Target, small ribosomal subunit protein bS6 from Chloroflexota: MRSYELMMVISPELAEEEVSATVERVQRFISERGGEVTKLDHWGRRRLAYPIKRFTEGHYVLAQFRLDGSAVRELNRSLEVSEPVLRHLVVRTDEDEEE

Starting nanobody (VHH): EVQLVESGGGLVQPGGSLRLSCAASGFTLRRYGISWVRQAPGKGLEWIGRIYRGDYTDYNPSLKSLVTISRDNSKNTLYLQMNSLRAEDTATYYCARAEKPNLADFFLPIESLDYWGQGTTVTVSS

The site lies across the target's strands and adjoining loops. Target residues M7, V9, L89 and V91 form a hydrophobic patch bordered by E5, Y60 and R87, while W43, R46 and R47 lead into a loop carrying L48, A49 and Y50. The nanobody meets this surface mainly through CDR3 and CDR2. Numbering is sequential along each chain and follows no antibody scheme.

All structures and outcomes are computed, and none has been tested by experiment. Each variant carries substitutions in the binder and is compared with the running best from which it is made, initially the starting design.

## Variant 1

With G to Y at position 54, F to V at position 107 and E to W at position 111, the modelled interface deteriorates. Binder F107 originally lies against target M7, V9, Y60, R87 and L89, E111 pairs with target R47, and G54 grazes target E95. The variant cannot be placed reliably, but tryptophan cannot supply the charge pair, which may contribute.

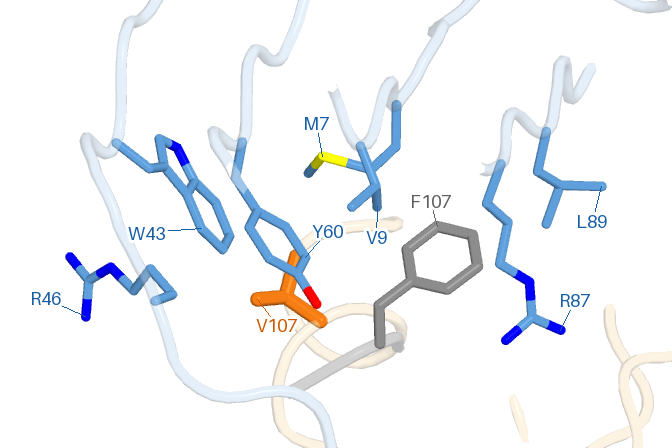
F to V at position 107 near target M7, V9 and Y60, with the old side chain gray, the new one orange and target residues blue. In every panel, a dashed line is a polar contact in that particular model; the text goes by what most predictions agree on, which may be fewer bonds.

## Variant 2

Y to T at position 56 with L to H at position 108 comes out behind in the prediction. In the running best, Y56 in CDR2 rests on target L89, and L108 in CDR3 on target R46 and Y60. Threonine is smaller than tyrosine and histidine more polar than leucine, so poorer packing is plausible, although the new arrangement is uncertain.

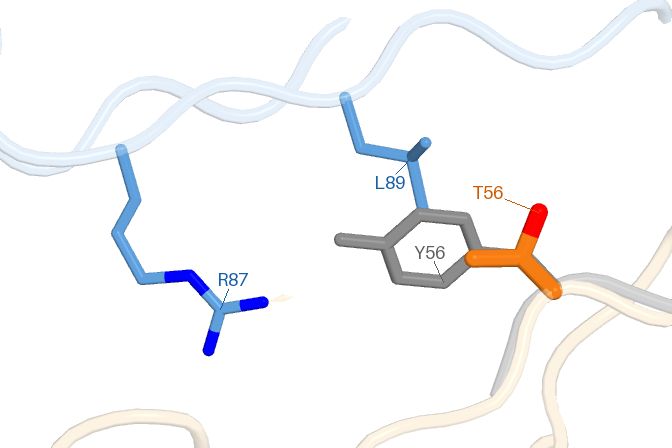
Y to T at position 56 near target R87 and L89, with the variant overlaid on the earlier pose.

## Variant 3

P to G at position 101 and P to D at position 109 leave the prediction essentially unchanged. Binder position 101 has no lasting target contact either way. D109 keeps proline's contact with target R47 but not L48. Elsewhere, binder K100 reaches target W43 and binder E111 loses its salt bridge, changes that may offset each other. The starting design remains the running best.

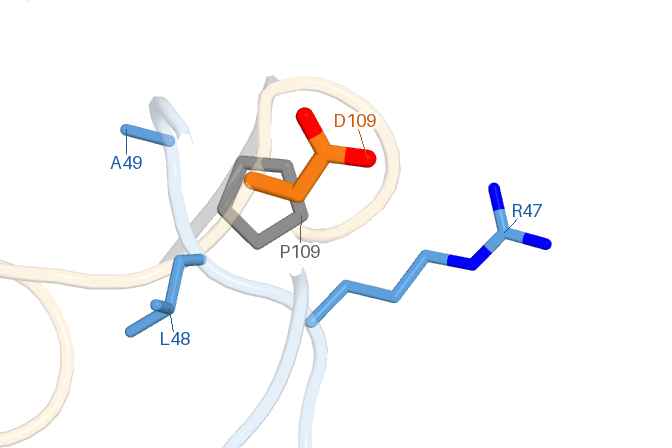
P to D at position 109 beside target R47, L48 and A49.

## Variant 4

With N to G at position 102 and P to D at position 109, the modelled interface improves, and both substitutions are carried forward. Binder D109 gives up target L48 but adds a main-chain hydrogen bond with R47. Where N102 touched target L62, G102 only brushes E5. Binder F106 gains target M7 and V9, and Y52 shifts from target E5 and V91 to L89. CDR3 may be settling better onto the hydrophobic patch, though neither substitution can be credited alone.

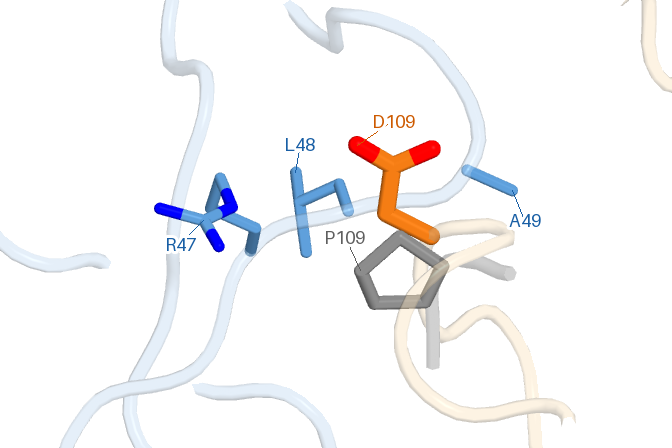
P to D at position 109 with target R47, L48 and A49.

## Variant 5

The combination of D to E at position 58, P to G at position 101 and L to T at position 108 is inferior by the score. Binder E58 keeps the salt bridge to target R87 and adds a hydrogen bond to Y50, while position 101 stays out of contact. T108, however, loses leucine's packing against target R46 and Y60, and binder F106 loses contacts with target V9, Y60 and R87. These losses probably outweigh the gain.

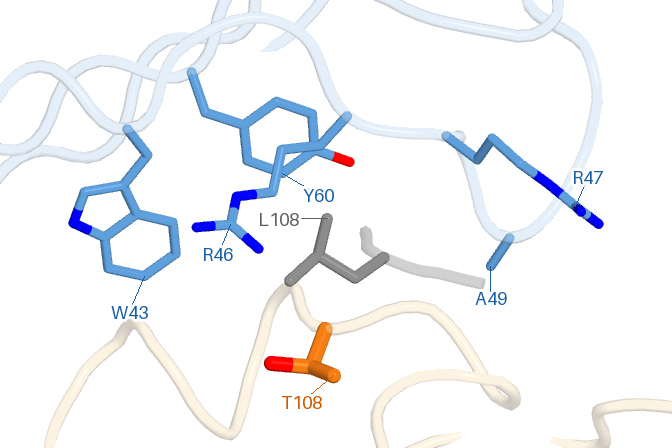
L to T at position 108 near target R46 and Y60.

## Variant 6

F to W at position 106 with D to K at position 109 is predicted to diminish binding sharply. Binder F106 had fitted among target M7, V9, R87, H88 and L89, and D109 had lain against target R47. No dependable pose emerges, but tryptophan may be too bulky for that space, and lysine may be repelled by the arginine.

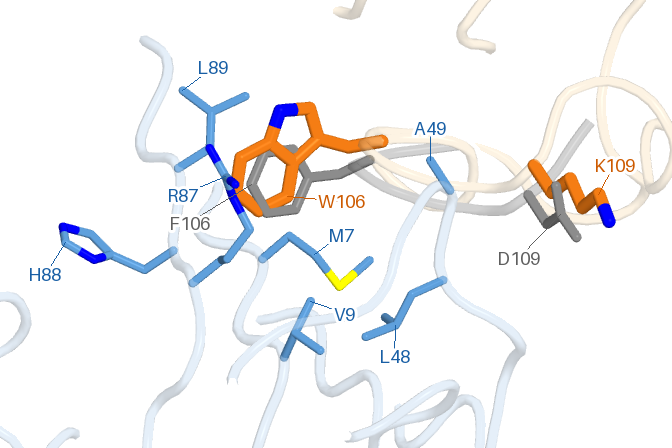
F to W at position 106 and D to K at position 109, with target M7, V9, L48 and L89.

## Variant 7

L to N at position 103 and F to I at position 106 are expected to give a much weaker binder. In the running best, L103 contacts target E5, L6, M7, L89 and V91, sharing the hydrophobic patch with binder F106. The variant's placement is unresolved. A polar amide and a smaller, branched side chain would presumably cover this patch poorly.

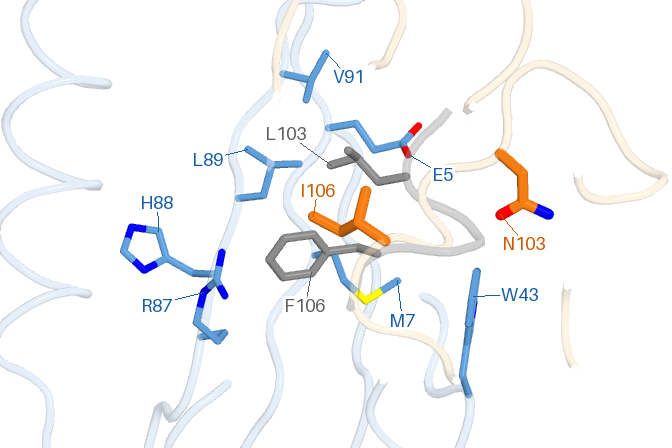
L to N at position 103 and F to I at position 106, with target E5, M7, L89 and V91.

## Variant 8

The modelled interface deteriorates markedly with D to G at position 58 and E to R at position 111. Both acids had formed salt bridges, binder D58 with target R87 and binder E111 with target R47. The new contacts cannot be assigned, but removing one charge and reversing the other likely spoils the match to these arginines.

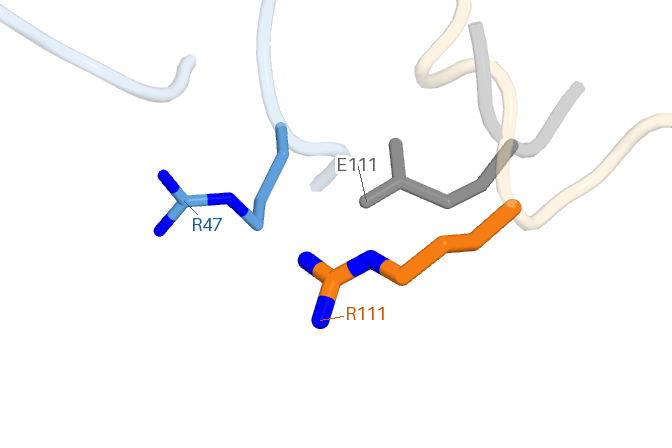
E to R at position 111 beside target R47.

## Variant 9

F to G at position 107 with D to P at position 109 comes out far ahead in the prediction and becomes the running best. Binder G107 gives up packing against target L48, A49, Y50, I52 and R87, yet its backbone still hydrogen-bonds to A49 and Y60. P109 stays against target R47 without the main-chain bond, and binder D58 regains packing with target Y50. The contacts alone do not explain so large a gain. Glycine may relieve crowding while proline stiffens the loop.

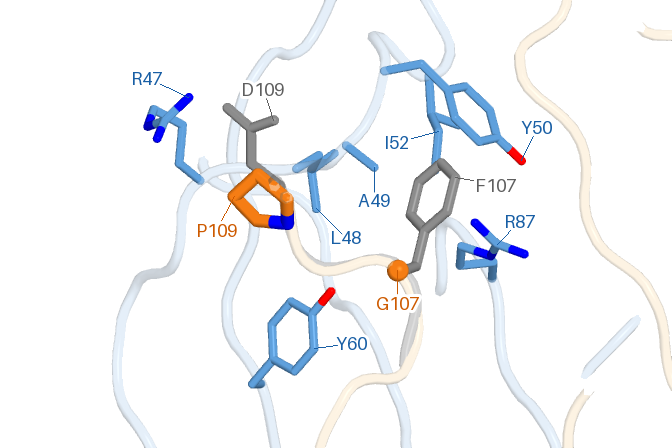
F to G at position 107 and D to P at position 109, with target R47, A49, Y50, Y60 and R87.

## Variant 10

A variant with R to K at position 30 and E to R at position 111 is far inferior by the score. In CDR1, K30 still touches target D96 but lacks arginine's salt bridge. Binder R111 puts a positive charge beside target R47, where glutamate had paired with it. Both electrostatic changes could contribute.

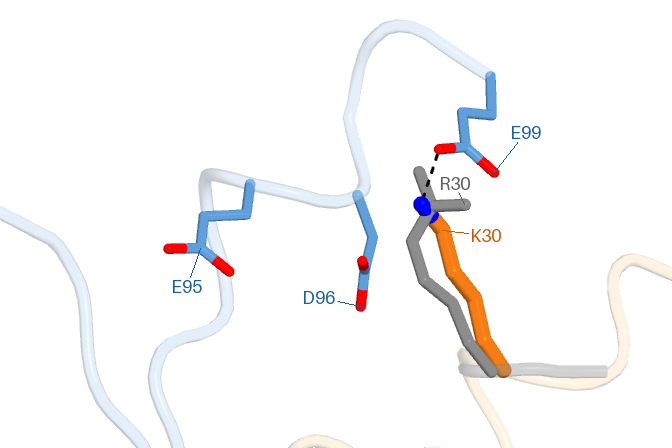
R to K at position 30 near target E95, D96 and E99.

## Variant 11

G to R at position 107 and E to T at position 111 are predicted to diminish binding greatly. Binder R107 keeps the backbone bond to target A49 but presses against the like-charged R87. Binder D58 loses its salt bridge to that arginine, T111 loses the one to target R47, and packing against target A49 and Y50 thins. Disrupted charge pairing is the likely cause.

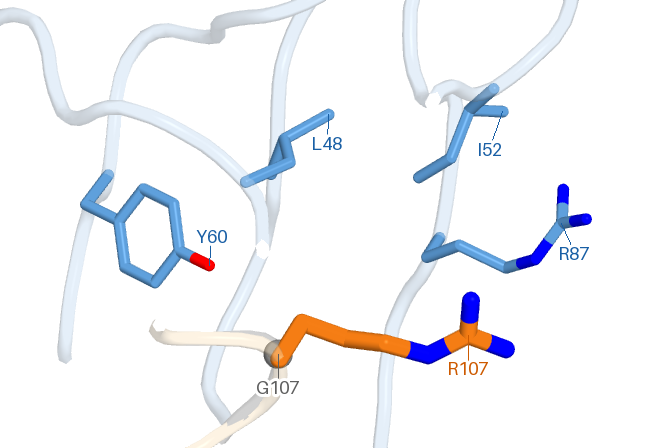
G to R at position 107 among target L48, I52, Y60 and R87.

## Variant 12

A much weaker binder is expected from R to K at position 53 and L to S at position 108. Binder R53 had hydrogen-bonded to the backbone of target R92 and T93 and paired with E95 and D96, whereas K53 retains only V91 packing and the D96 bridge. S108 trades packing against target R46 and Y60 for hydrogen bonds. These apparently fail to make up for the lost guanidinium group and nonpolar surface.

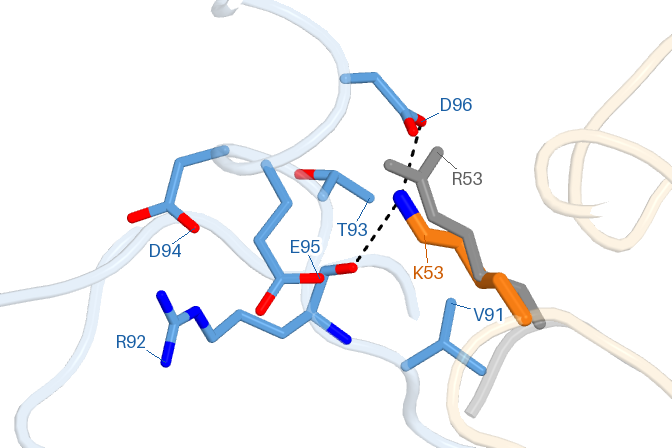
R to K at position 53 beside target V91 through D96.

## Variant 13

Together, A to G at position 98, G to N at position 102 and D to A at position 114 are predicted to boost binding, and all enter the running best. Binder N102 rests against target E5, which glycine hardly reached. Positions 98 and 114 make no persistent target contact before or after. The added packing may help, but indirect effects on CDR3 shape cannot be excluded.

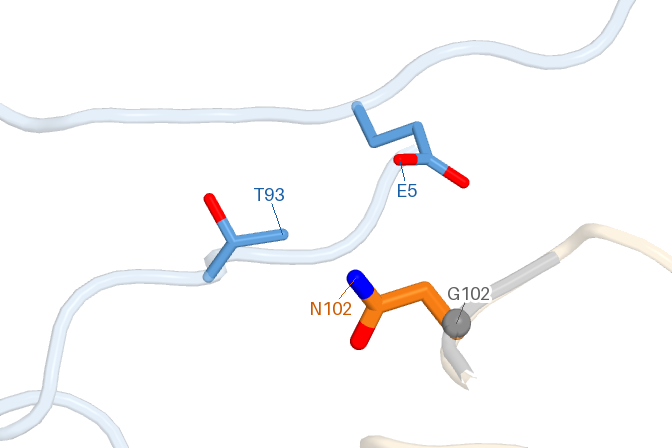
G to N at position 102 near target E5 and T93.

## Variant 14

L to Y at position 108 with P to L at position 109 falls far behind in the prediction. Binder Y108 leaves target Y60 for W43 and hydrogen-bonds to R46, while position 109 moves from target R47 and L48 to A49. The backbone bonds from binder F106 to target Y60 and from binder G107 to target A49 disappear, suggesting that the larger residues displace the loop.

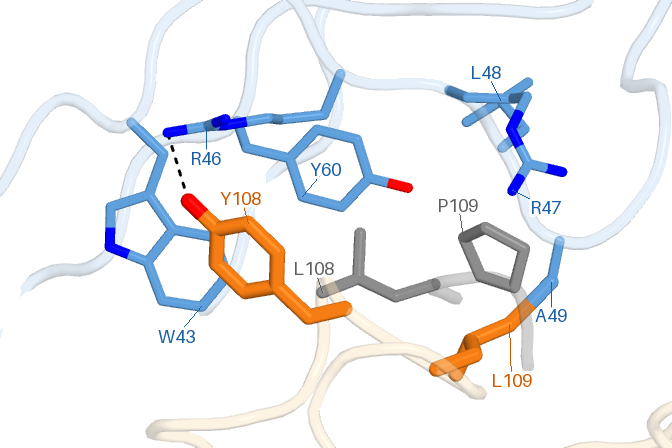
L to Y at position 108 and P to L at position 109, with target W43, R46, A49 and Y60.

## Variant 15

With N to H at position 102 and E to I at position 111, the modelled interface deteriorates. Binder H102 keeps the contact with target E5 and adds T93, and binder R53 gains target V91. I111 no longer engages target R47, and the missing salt bridge plausibly costs more than the extra packing returns.

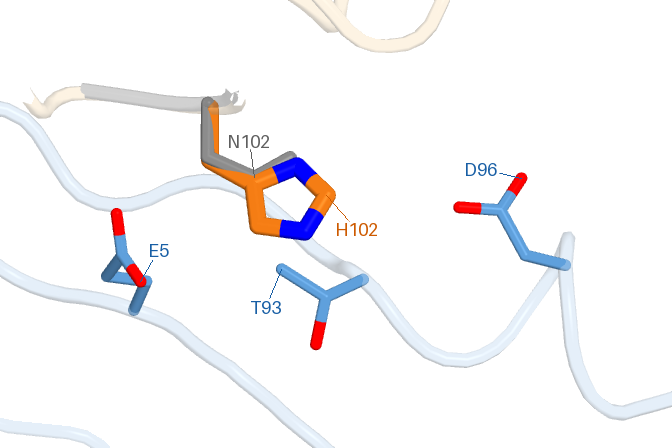
N to H at position 102 near target E5, T93 and D96.

## Variant 16

N to G at position 102 with P to D at position 109 is far inferior by the score. Binder G102 nearly loses contact with target E5. D109 exchanges target L48 for A49 and gains a backbone bond and a salt bridge with R47, so the contacts explain the drop poorly. The same pair helped in variant 4, before positions 98, 107 and 114 changed. Perhaps a loop now richer in glycine depends more on proline's rigidity.

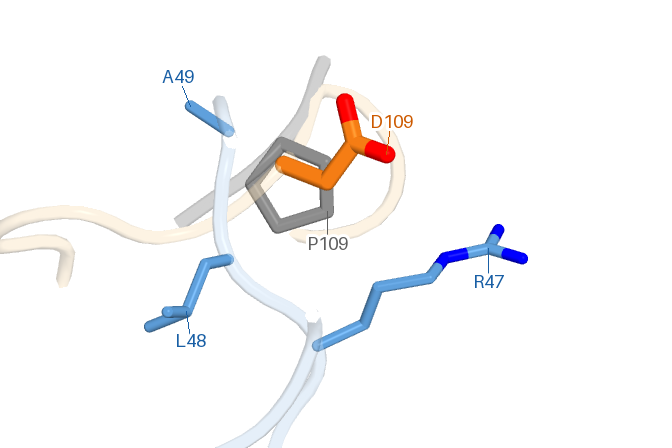
P to D at position 109 alongside target R47, L48 and A49.

## Variant 17

R to S at position 30, D to E at position 58 and P to L at position 109 are expected to yield a much weaker binder. Binder position 30 has no stable contact with either residue, and E58 preserves aspartate's bonds to target Y50 and R87. L109 keeps target R47 and L48 and adds A49. No lost contact accounts for the result, though a less constrained CDR3 might.

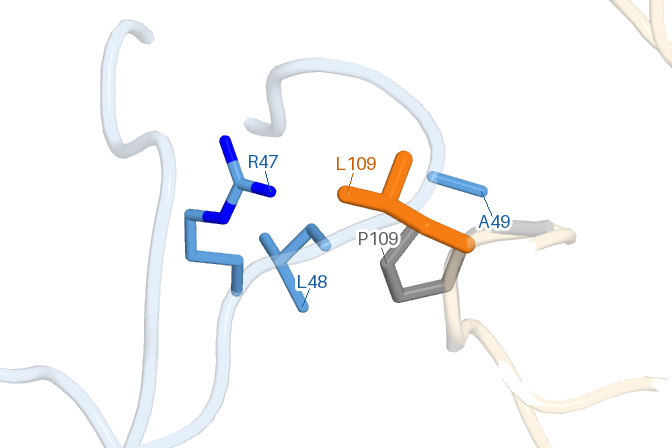
P to L at position 109 beside target R47, L48 and A49.

## Overall best design

Variant 13 is the overall best and comes out far ahead of the start in the prediction. Its net substitutions are A to G at position 98, F to G at position 107 and D to A at position 114.

Final sequence: EVQLVESGGGLVQPGGSLRLSCAASGFTLRRYGISWVRQAPGKGLEWIGRIYRGDYTDYNPSLKSLVTISRDNSKNTLYLQMNSLRAEDTATYYCARGEKPNLADFGLPIESLAYWGQGTTVTVSS

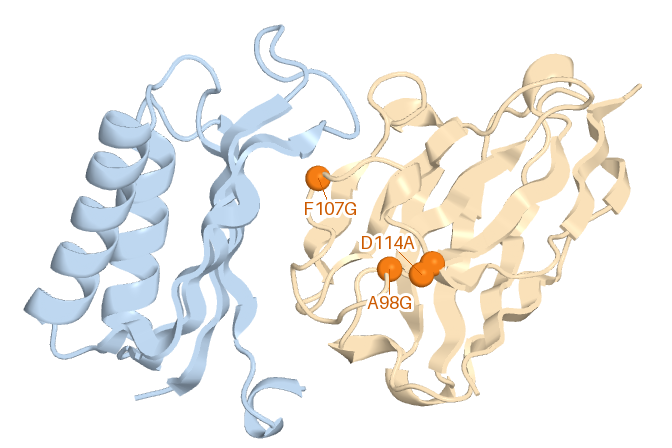
The final complex, with the target pale blue, the binder pale orange and side chains that differ from the start as orange spheres.

## What the target wants from a binder

The predictions favor a CDR3 that covers target M7, V9, L89 and V91 with hydrophobic L103 and F106, and sets L108 against target R46 and Y60. The best loop combines G107, whose backbone bonds to target A49 and Y60, with P109 against target R47 and L48 and N102 against target E5. Around this core, acidic binder residues D58 and E111 pair with target R87 and R47, respectively. Binder R53 donates a hydrogen bond to the target backbone, and aromatic Y56 covers target L89.

Because the substitutions were made in groups, these preferences are inferences, and those at positions 102 and 109 depend on the rest of the loop. The predictions argue against positive charge at binder positions 107, 109 and 111, loss of either acid, polar residues at 103 or 108, and resizing F106 or L108. They favor preserving the hydrophobic core, backbone bonds and charge pairs over simply adding contacts.